The target is the ribosomal processing cysteine protease Prp from an Erysipelotrichaceae bacterium, possibly one domain of it: MVQVVVVRDVDSIMIIKISGHANAGPKGSDLVCASISSIATGALNALDAAYPEDVELSLTEIPDAVIEIKVLQNHQNLQALLRMLYIQIQTLAENQSKYITIKEV
The binder is a nanobody, which starts out as: QVQLVETGGGLVQAGGSLRLSCAASGRAISDYLIAWFRQAPGTEREFVALIWRGRFTLYADSVKGRFVISRDNDKNMAYLQMNSLKSEDTAIYYCGAASNILIGGYDRADQYAYWGQGTQVTVSS

The predicted pose of the binder on its target:
Amino acid sequence: MVQVVVVRDVDSIMIIKISGHANAGPKGSDLVCASISSIATGALNALDAAYPEDVELSLTEIPDAVIEIKVLQNHQNLQALLRMLYIQIQTLAENQSKYITIKEV
Amino acid sequence: QVQLVETGGGLVQAGGSLRLSCAASGRAISDYLIAWFRQAPGTEREFVALIWRGRFTLYADSVKGRFVISRDNDKNMAYLQMNSLKSEDTAIYYCGAASNILIGGYDRADQYAYWGQGTQVTVSS
């Protein structure tokens, strides 16, 4: 099961945390892992390239894989990128609800 | 295209420390993710550490807690501080650079487009 936690301050996305593994699941969950990994890869590269000092990025692999994006300095352009990321995750989760959940905080 | 030159290698006794430097020229190092790989005789290049443009870092399990990767964009440099060195750390150390990588493939040498010539680190008992 992949869990995505989105933390907001009013309407601004402040944290996106992607955790868990689907490798122990059915064959369909391997495809889900590949999809979320591709989305996460693109987001990490784009945020690091555009706003390296405005976000804190991390990847932890033990005991489970955790990717975290945390806003350090908020602004409209950063929120536009984070909203794009959120919509990509939401699109996947709506079509793969057995393997991906989104928790809004 | 960015050119990379490693320095700081040498002979050190086990338990000792070395600091490797990776000097960039031609392009600003701030445009790149920077990784260190190493290669012992008869082996393939092995991932050591990666630093993104910001402060996002990743380490091989074998070096966690002993090695620290860093960068100084103003000096156009990246560094690898190696502490508590072991004989198993003996290798040629290479600095590599990439504009983007696949997050699941960060430890693969083929993700990095630009390389230095390498610097030898020898850890004696």

Prp trims a ribosomal protein before it is built into the ribosome. Every structure and every outcome described here is calculated, not measured, so whether any of these designs really binds is unknown. Numbering runs sequentially along each chain, so nanobody positions do not follow an antibody scheme.

The site combines a helical face (Thr41, Leu44, Asn45, Asp48, Ala49), a strand (Leu57, Ser58, Leu59) and loop residues Pro52, Glu53 and Glu61. It is therefore greasy in the middle, with acidic residues around it. In the starting model, binder CDR2 does much of the work. Trp52 lies against Leu44, Asn45 and Asp48; Arg53 forms a salt bridge with Asp48, and its backbone, like that of Gly54, hydrogen-bonds to the same residue. Phe56 covers the strand and Leu58 touches Leu59. From CDR3, Asn100 contacts Asn45, and the backbones of Ile101 and Ile103 hydrogen-bond to Asn45 and Thr41. Ile103 also sits against Thr41, Leu44 and Leu59, while Tyr106 contacts Leu59 and Glu61 and hydrogen-bonds to Glu61.

Each mutant below is built on the incumbent, the best design so far, beginning with the starting nanobody.

The first mutant is W52F/R108S. Trp52 covers Leu44, Asn45 and Asp48; Arg108, in CDR3, has no steady contact with the target. Binding-wise, the W52F/R108S variant is predicted to be severely impaired, and the incumbent stays. The model gives no reliable placement for either new residue. Phe is still aromatic, so the contacts do not explain so large a drop, and the two changes cannot be separated.

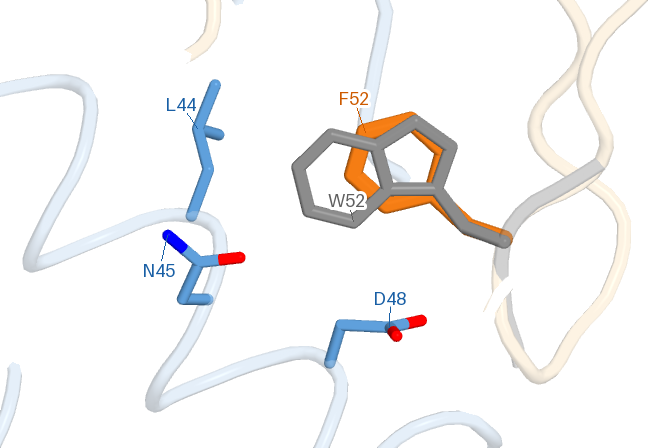
W52F, with the old side chain in gray, the new one in orange and target residues Leu44, Asn45 and Asp48 in blue, the mutant laid onto the earlier pose. Each close-up shows one of several predicted models, with close polar atoms joined by dashes; the text counts only contacts that most of the models share.

Next comes W52G/F56H, which alters Trp52 again along with Phe56, the residue covering Leu57, Ser58 and Leu59. Binding of the target by this binder after W52G/F56H is predicted to deteriorate, so the incumbent is kept. The pose shifts: Gly52 only grazes Asp48, and His56 now contacts Glu56 and Leu57 of the target. Gly has no side chain to cover the helix, which probably contributes.

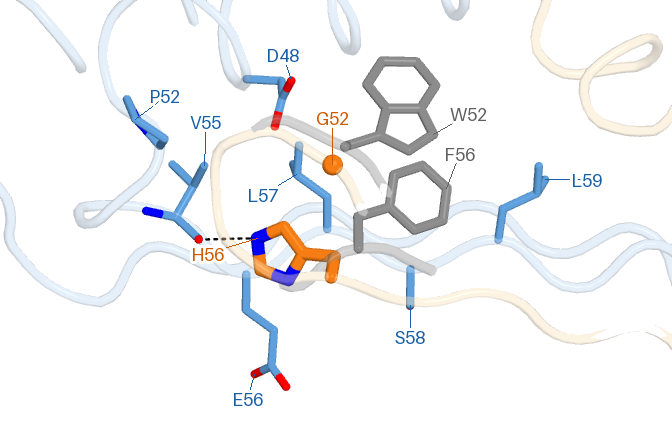
W52G and F56H near target residues Asp48, Pro52, Val55, Glu56, Leu57, Ser58 and Leu59.

R53F/F56Y/L58I changes three CDR2 neighbors: Arg53, with its salt bridge to Asp48 and contact with Ala49; Phe56 on the strand; and Leu58 against Leu59. Next to the incumbent, this mutant is predicted to bind the target far worse, and it is dropped. None of the new side chains is placed dependably. Phe53 cannot form a salt bridge, a likely part of the loss, although the other changes may share in it.

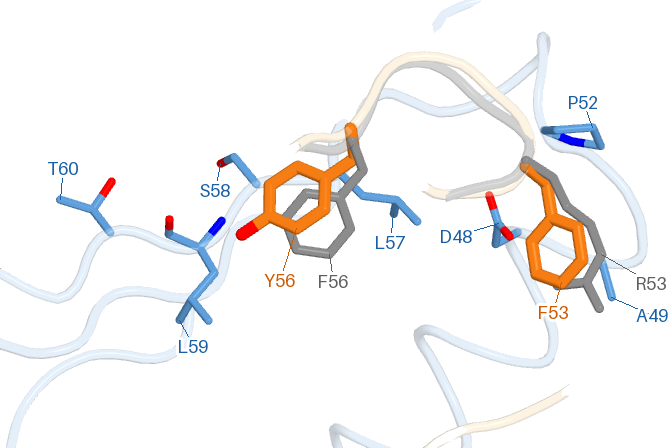
R53F and F56Y beside target residues Asp48, Ala49, Pro52, Leu57, Ser58, Leu59 and Thr60, the mutant laid onto the earlier pose.

W52L/I101V pairs the Trp52 position with Ile101, whose backbone hydrogen-bonds to Asn45. Binding-wise, the W52L/I101V variant is predicted to be severely impaired; the incumbent stands. No trustworthy contacts emerge for Leu52 or Val101. Leu is smaller than Trp and not aromatic, so poorer cover of the helix is a plausible cause.

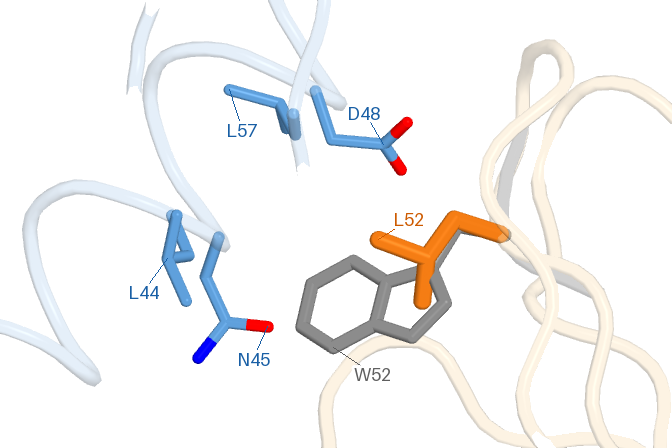
W52L near target residues Leu44, Asn45, Asp48 and Leu57, the mutant laid onto the earlier pose.

F56L/L58I/I103F touches both loops: Phe56 on the strand, Leu58 on Leu59, and Ile103, which contacts Thr41, Leu44 and Leu59 and hydrogen-bonds to Thr41 through its backbone. Binding of the target by this binder after these changes is predicted to deteriorate, and the incumbent remains. Leu56 keeps only Leu57, and Ile58 just brushes Leu59. Phe103 reaches Leu44, Leu59 and Ile67 but loses Thr41, perhaps because it is bulkier than Ile.

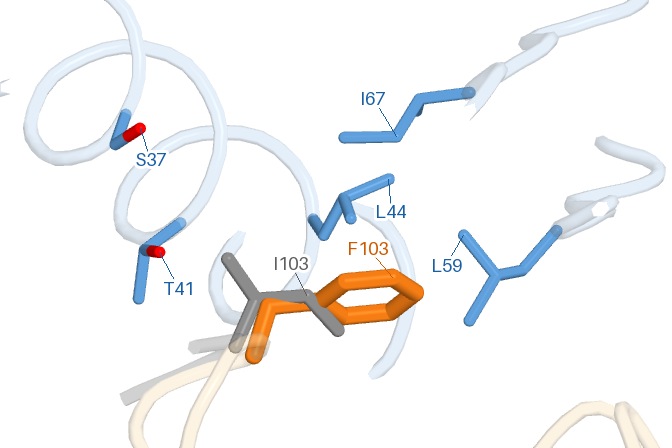
I103F among target residues Ser37, Thr41, Leu44, Leu59 and Ile67.

F56V/Y106F changes Phe56 on the strand and Tyr106, which contacts Leu59 and Glu61 and hydrogen-bonds to Glu61. Next to the incumbent, the F56V/Y106F variant is predicted to bind the target far worse, so it goes no further. The model cannot settle either side chain. Val offers much less nonpolar surface than Phe, which may matter on this strand, but the two effects are not separable.

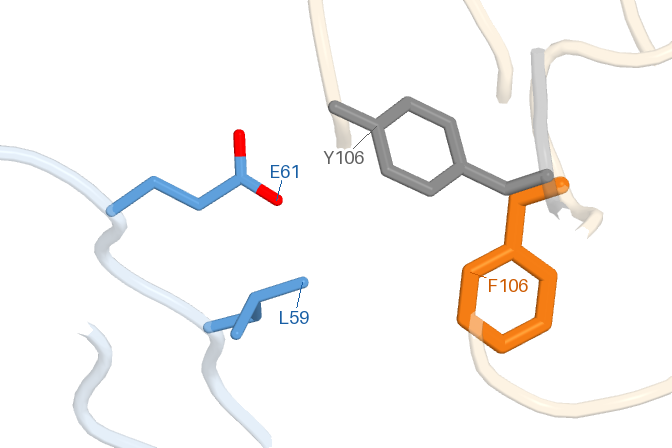
Y106F near target residues Leu59 and Glu61, the mutant laid onto the earlier pose.

R53K/G54L/N100Y alters Arg53 and Gly54, both engaged with Asp48, and Asn100, which contacts Asn45. Binding-wise, the R53K/G54L/N100Y variant is predicted to be severely impaired, and the incumbent is unchanged. No dependable contacts can be read for the new residues. Lys keeps the positive charge, so lost charge is not the explanation; the bulk added by Leu54 and Tyr100 is a likelier one.

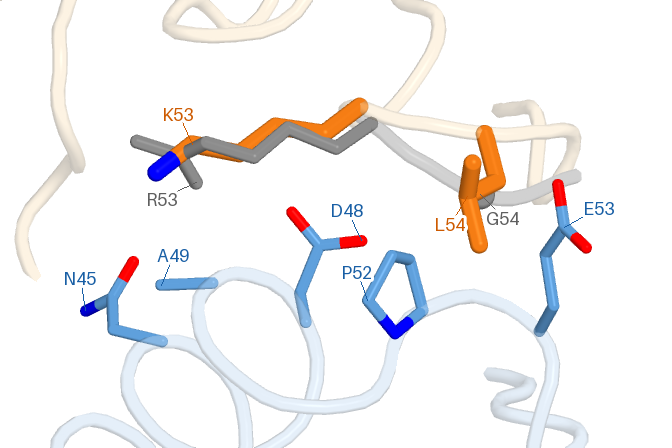
R53K and G54L near target residues Asn45, Asp48, Ala49, Pro52 and Glu53, the mutant laid onto the earlier pose.

F56L/Y106Q again pairs the strand-covering Phe56 with Tyr106, the partner of Leu59 and Glu61. Binding of the target by this binder after F56L/Y106Q is predicted to deteriorate, and the incumbent holds. Leu56 still covers Leu57, Ser58 and Leu59. Gln106 keeps a hydrogen bond to Glu61 but no longer lies against Leu59, so the loss of an aromatic side chain there is the more likely cost.

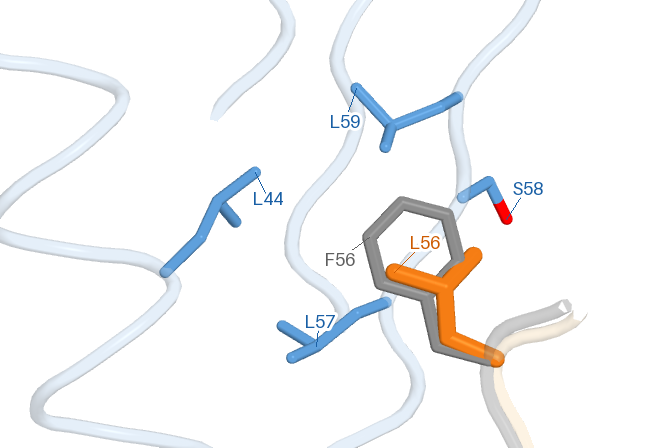
F56L near target residues Leu44, Leu57, Ser58 and Leu59.

R53N/N100T/Y106H changes Arg53 at Asp48, Asn100 at Asn45 and Tyr106 at Leu59 and Glu61. Next to the incumbent, this mutant is predicted to bind the target far worse, and it is set aside. The new residues have no reliable positions. Asn53 is uncharged and cannot replace the salt bridge, which probably hurts, though the other two changes may also contribute.

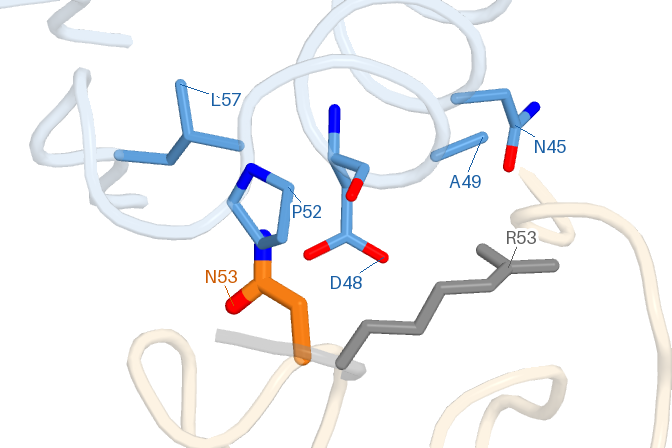
R53N near target residues Asn45, Asp48, Ala49, Pro52 and Leu57, the mutant laid onto the earlier pose.

W52F/R53Q changes adjacent residues, Trp52 on Leu44, Asn45 and Asp48, and Arg53 on Asp48 and Ala49. Binding-wise, the W52F/R53Q variant is predicted to be impaired; the incumbent stays. The pose shifts, with Phe52 and Gln53 both on Asn45. Binder Arg55 gains Pro52 and a backbone hydrogen bond to Asp48, while Asn100 and Ile101 lose Asn45 and Ile103 loses Leu44. Uncharged Gln cannot restore the salt bridge, a probable factor.

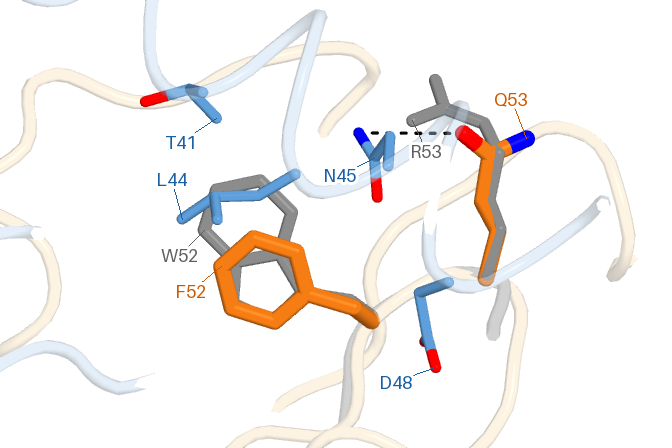
W52F and R53Q near target residues Thr41, Leu44, Asn45 and Asp48, the old binder laid onto the new pose.

L33V/F56L/I101V changes Leu33 of CDR1, which only grazes Asp48, together with Phe56 on the strand and Ile101, bound to Asn45 through its backbone. Binding of the target by this binder after these changes is predicted to deteriorate sharply, so nothing is carried forward. The model leaves all three residues unsettled. Each change trims nonpolar bulk, but the contacts do not explain the size of the drop.

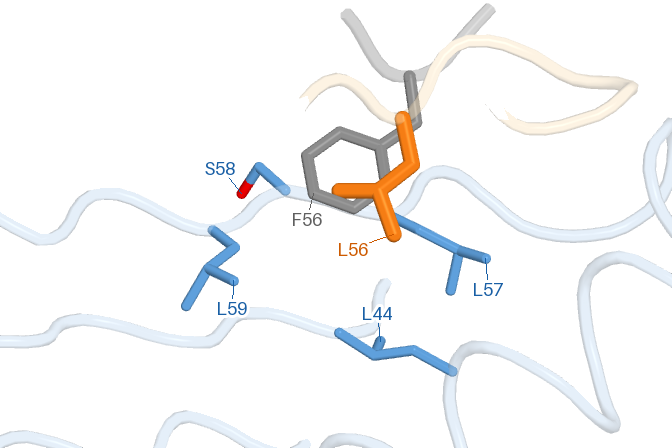
F56L near target residues Leu44, Leu57, Ser58 and Leu59.

I103D/Y106D puts acids in place of Ile103, which sits among Thr41, Leu44 and Leu59, and Tyr106, which contacts Leu59 and Glu61. Next to the incumbent, the I103D/Y106D variant is predicted to bind the target far worse, and the incumbent survives. Neither Asp has a credible placement. A charge suits the greasy surroundings of position 103 poorly, and a second acid near Glu61 should be repelled.

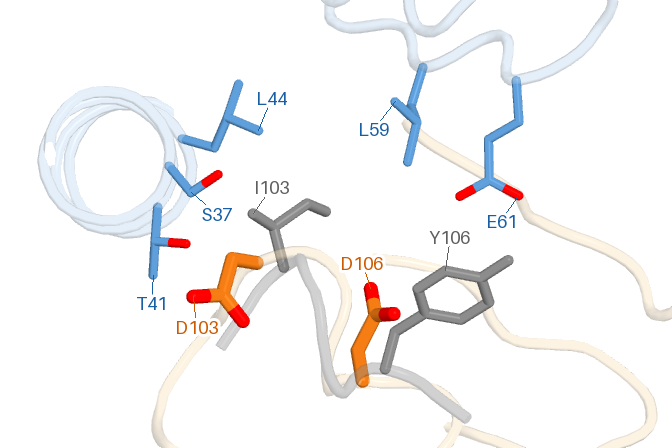
I103D and Y106D near target residues Ser37, Thr41, Leu44, Leu59 and Glu61, the mutant laid onto the earlier pose.

R53I/L58T/I101F replaces Arg53 at Asp48, Leu58 at Leu59, and Ile101, whose backbone holds Asn45. Binding-wise, the R53I/L58T/I101F variant is predicted to be severely impaired, and it is discarded. No new contacts can be trusted. Ile53 has no charge to offer Asp48, a likely contributor, but the shares of the three changes remain unknown.

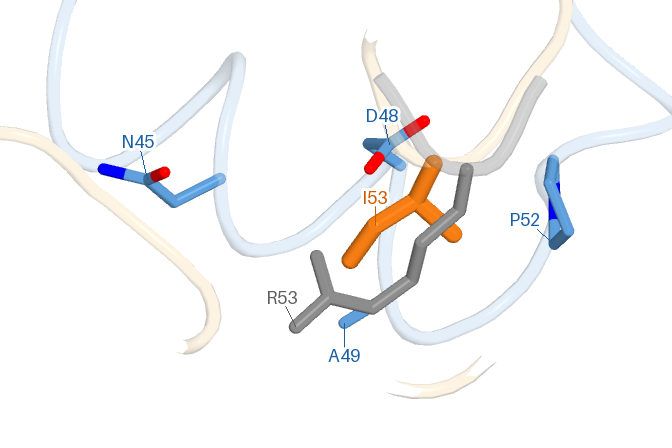
R53I near target residues Asn45, Asp48, Ala49 and Pro52, the mutant laid onto the earlier pose.

R53L/L102I combines the Arg53 position with Leu102, which makes only slight contact with Thr41. Binding of the target by this binder after R53L/L102I is predicted to deteriorate sharply, leaving the incumbent in place. Both new side chains are poorly defined in the model. Leu to Ile is a mild change, so the lost positive charge at position 53 is the likelier cause.

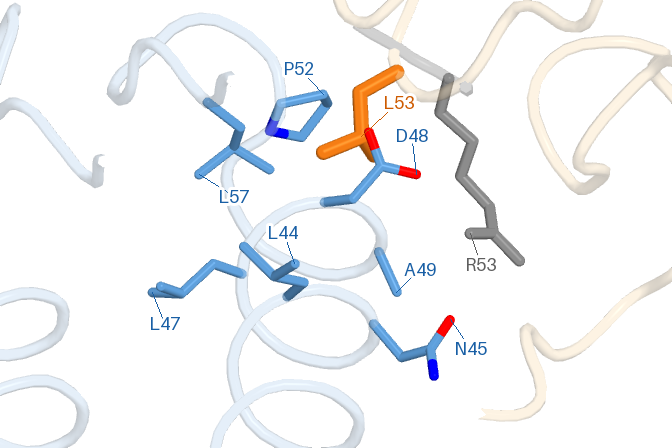
R53L near target residues Leu44, Asn45, Leu47, Asp48, Ala49, Pro52 and Leu57, the mutant laid onto the earlier pose.

W52F/I101V/A109S changes Trp52 on the helix, Ile101 with its backbone bond to Asn45, and Ala109, which has no steady target contact. Next to the incumbent, this mutant is predicted to bind the target worse, so it is not kept. The interface cannot be read with confidence. All three changes are modest in size, and the contacts do not show which one matters.

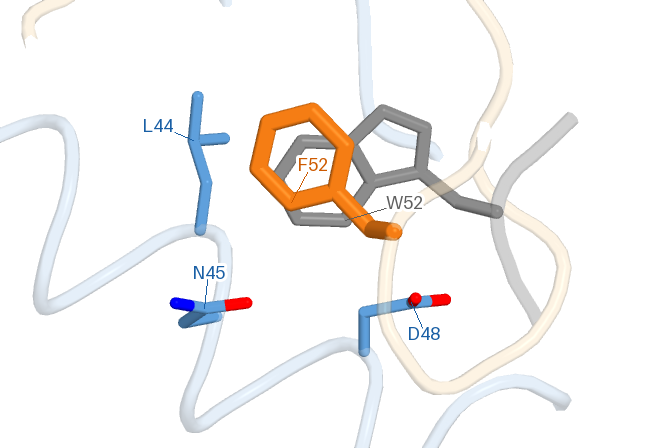
W52F near target residues Leu44, Asn45 and Asp48.

L102G/G104P reshapes CDR3 around Ile103. Leu102 grazes Thr41, and Gly104 has no steady target contact. Binding-wise, the L102G/G104P variant is predicted to be improved, and it becomes the new incumbent, with both changes carried forward. Gly102 still only grazes Thr41, Pro104 touches nothing steadily, and Ile103 even loses its side-chain contact with Thr41. The contacts therefore do not explain the gain; Pro may stiffen the loop, but that is only an inference.

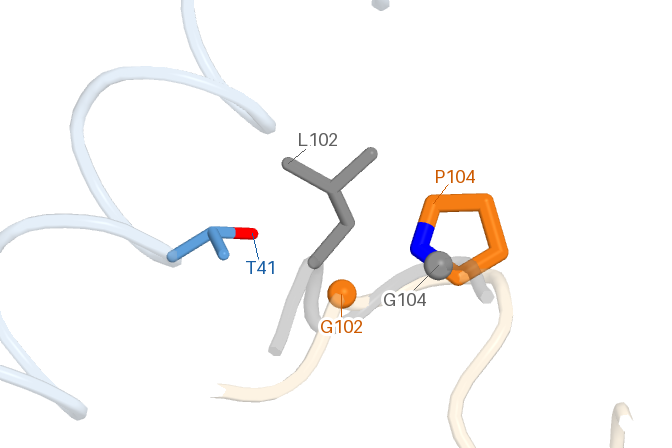
L102G and G104P near target residue Thr41.

Built on that design, R55D/F56L changes Arg55, which lightly touches Glu53, and Phe56 on the strand. Binding of the target by this binder after R55D/F56L is predicted to deteriorate, and the L102G/G104P design stays the incumbent. Asp55 has no steady contact, and Leu56 keeps Leu57 and Ser58 but not Leu59. Reversing the charge beside Glu53 probably causes repulsion.

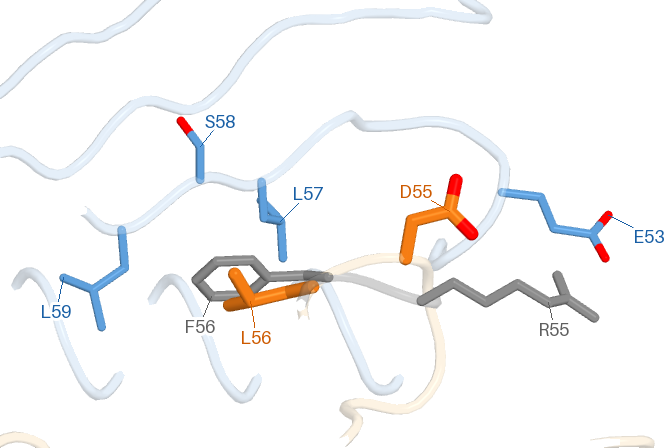
R55D and F56L near target residues Glu53, Leu57, Ser58 and Leu59.

W52R/R55L moves the positive charge within CDR2, replacing Trp52 on the helix and Arg55 near Glu53. Next to the incumbent, the W52R/R55L variant is predicted to bind the target far worse, and it is rejected. Neither residue is placed convincingly. Arg52 could in principle attract Asp48, but losing the large aromatic side chain probably outweighs that.

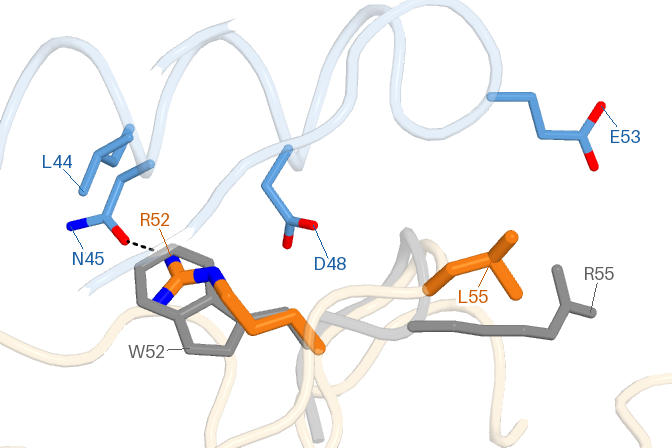
W52R and R55L near target residues Leu44, Asn45, Asp48 and Glu53.

W52F/F56L/Y106W changes Trp52 on Leu44, Asn45 and Asp48, Phe56 on the strand, and Tyr106 on Leu59 and Glu61. Binding-wise, the W52F/F56L/Y106W variant is predicted to be improved, and it replaces the incumbent. Phe52 keeps only Asp48, Leu56 keeps Leu57 and Leu59, and Trp106 merely skims Glu61, without the hydrogen bond. Ile103 regains Thr41. Most direct contacts shrink, so they do not explain the gain, which belongs to the three changes together.

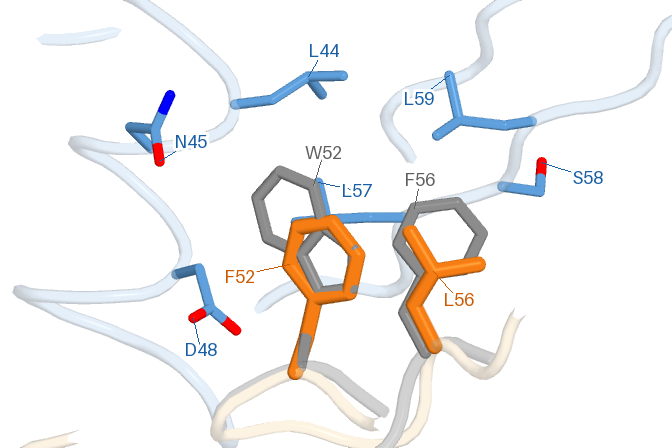
W52F and F56L near target residues Leu44, Asn45, Asp48, Leu57, Ser58 and Leu59.

This is the best design overall, predicted to bind far better than the start, with a moderately confident interface. It carries W52F, F56L, L102G, G104P and Y106W: QVQLVETGGGLVQAGGSLRLSCAASGRAISDYLIAWFRQAPGTEREFVALIFRGRLTLYADSVKGRFVISRDNDKNMAYLQMNSLKSEDTAIYYCGAASNIGIPGWDRADQYAYWGQGTQVTVSS

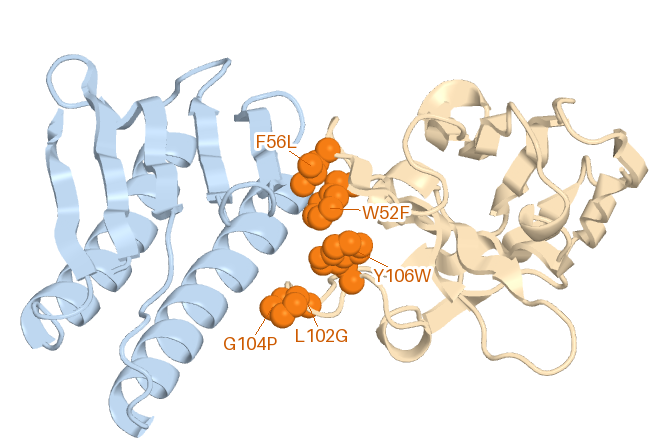
The whole final complex, with the target in pale blue, the binder in pale orange and the side chains that differ from the start as orange spheres.

What the predictions favor is, first, an Arg at binder position 53, facing target Asp48. Every replacement tried there, Lys included, belongs to a losing mutant, though always alongside other changes. Gly54 beside it is best left small. Position 52 wants an aromatic side chain: Gly, Leu and Arg appear only in losing mutants, while Phe loses in several combinations and succeeds in one, so its value depends on its partners. Position 56 needs a nonpolar side chain over Leu57 and Leu59; Leu can serve, again only in the right company, and Leu58 supports it. In CDR3, Ile103 suits the pocket of Thr41, Leu44 and Leu59 better than Phe or Asp appears to. Asn100 and Ile101 are worth keeping at Asn45. An aromatic residue looks best at position 106, where Trp features in the final design and Gln, His and Asp do not help, though Phe also sits in a losing mutant. Gly102 and Pro104 are favored as a pair. The main thing to avoid is acidic side chains facing Glu53 or Glu61, along with the loss of positive charge at Asp48.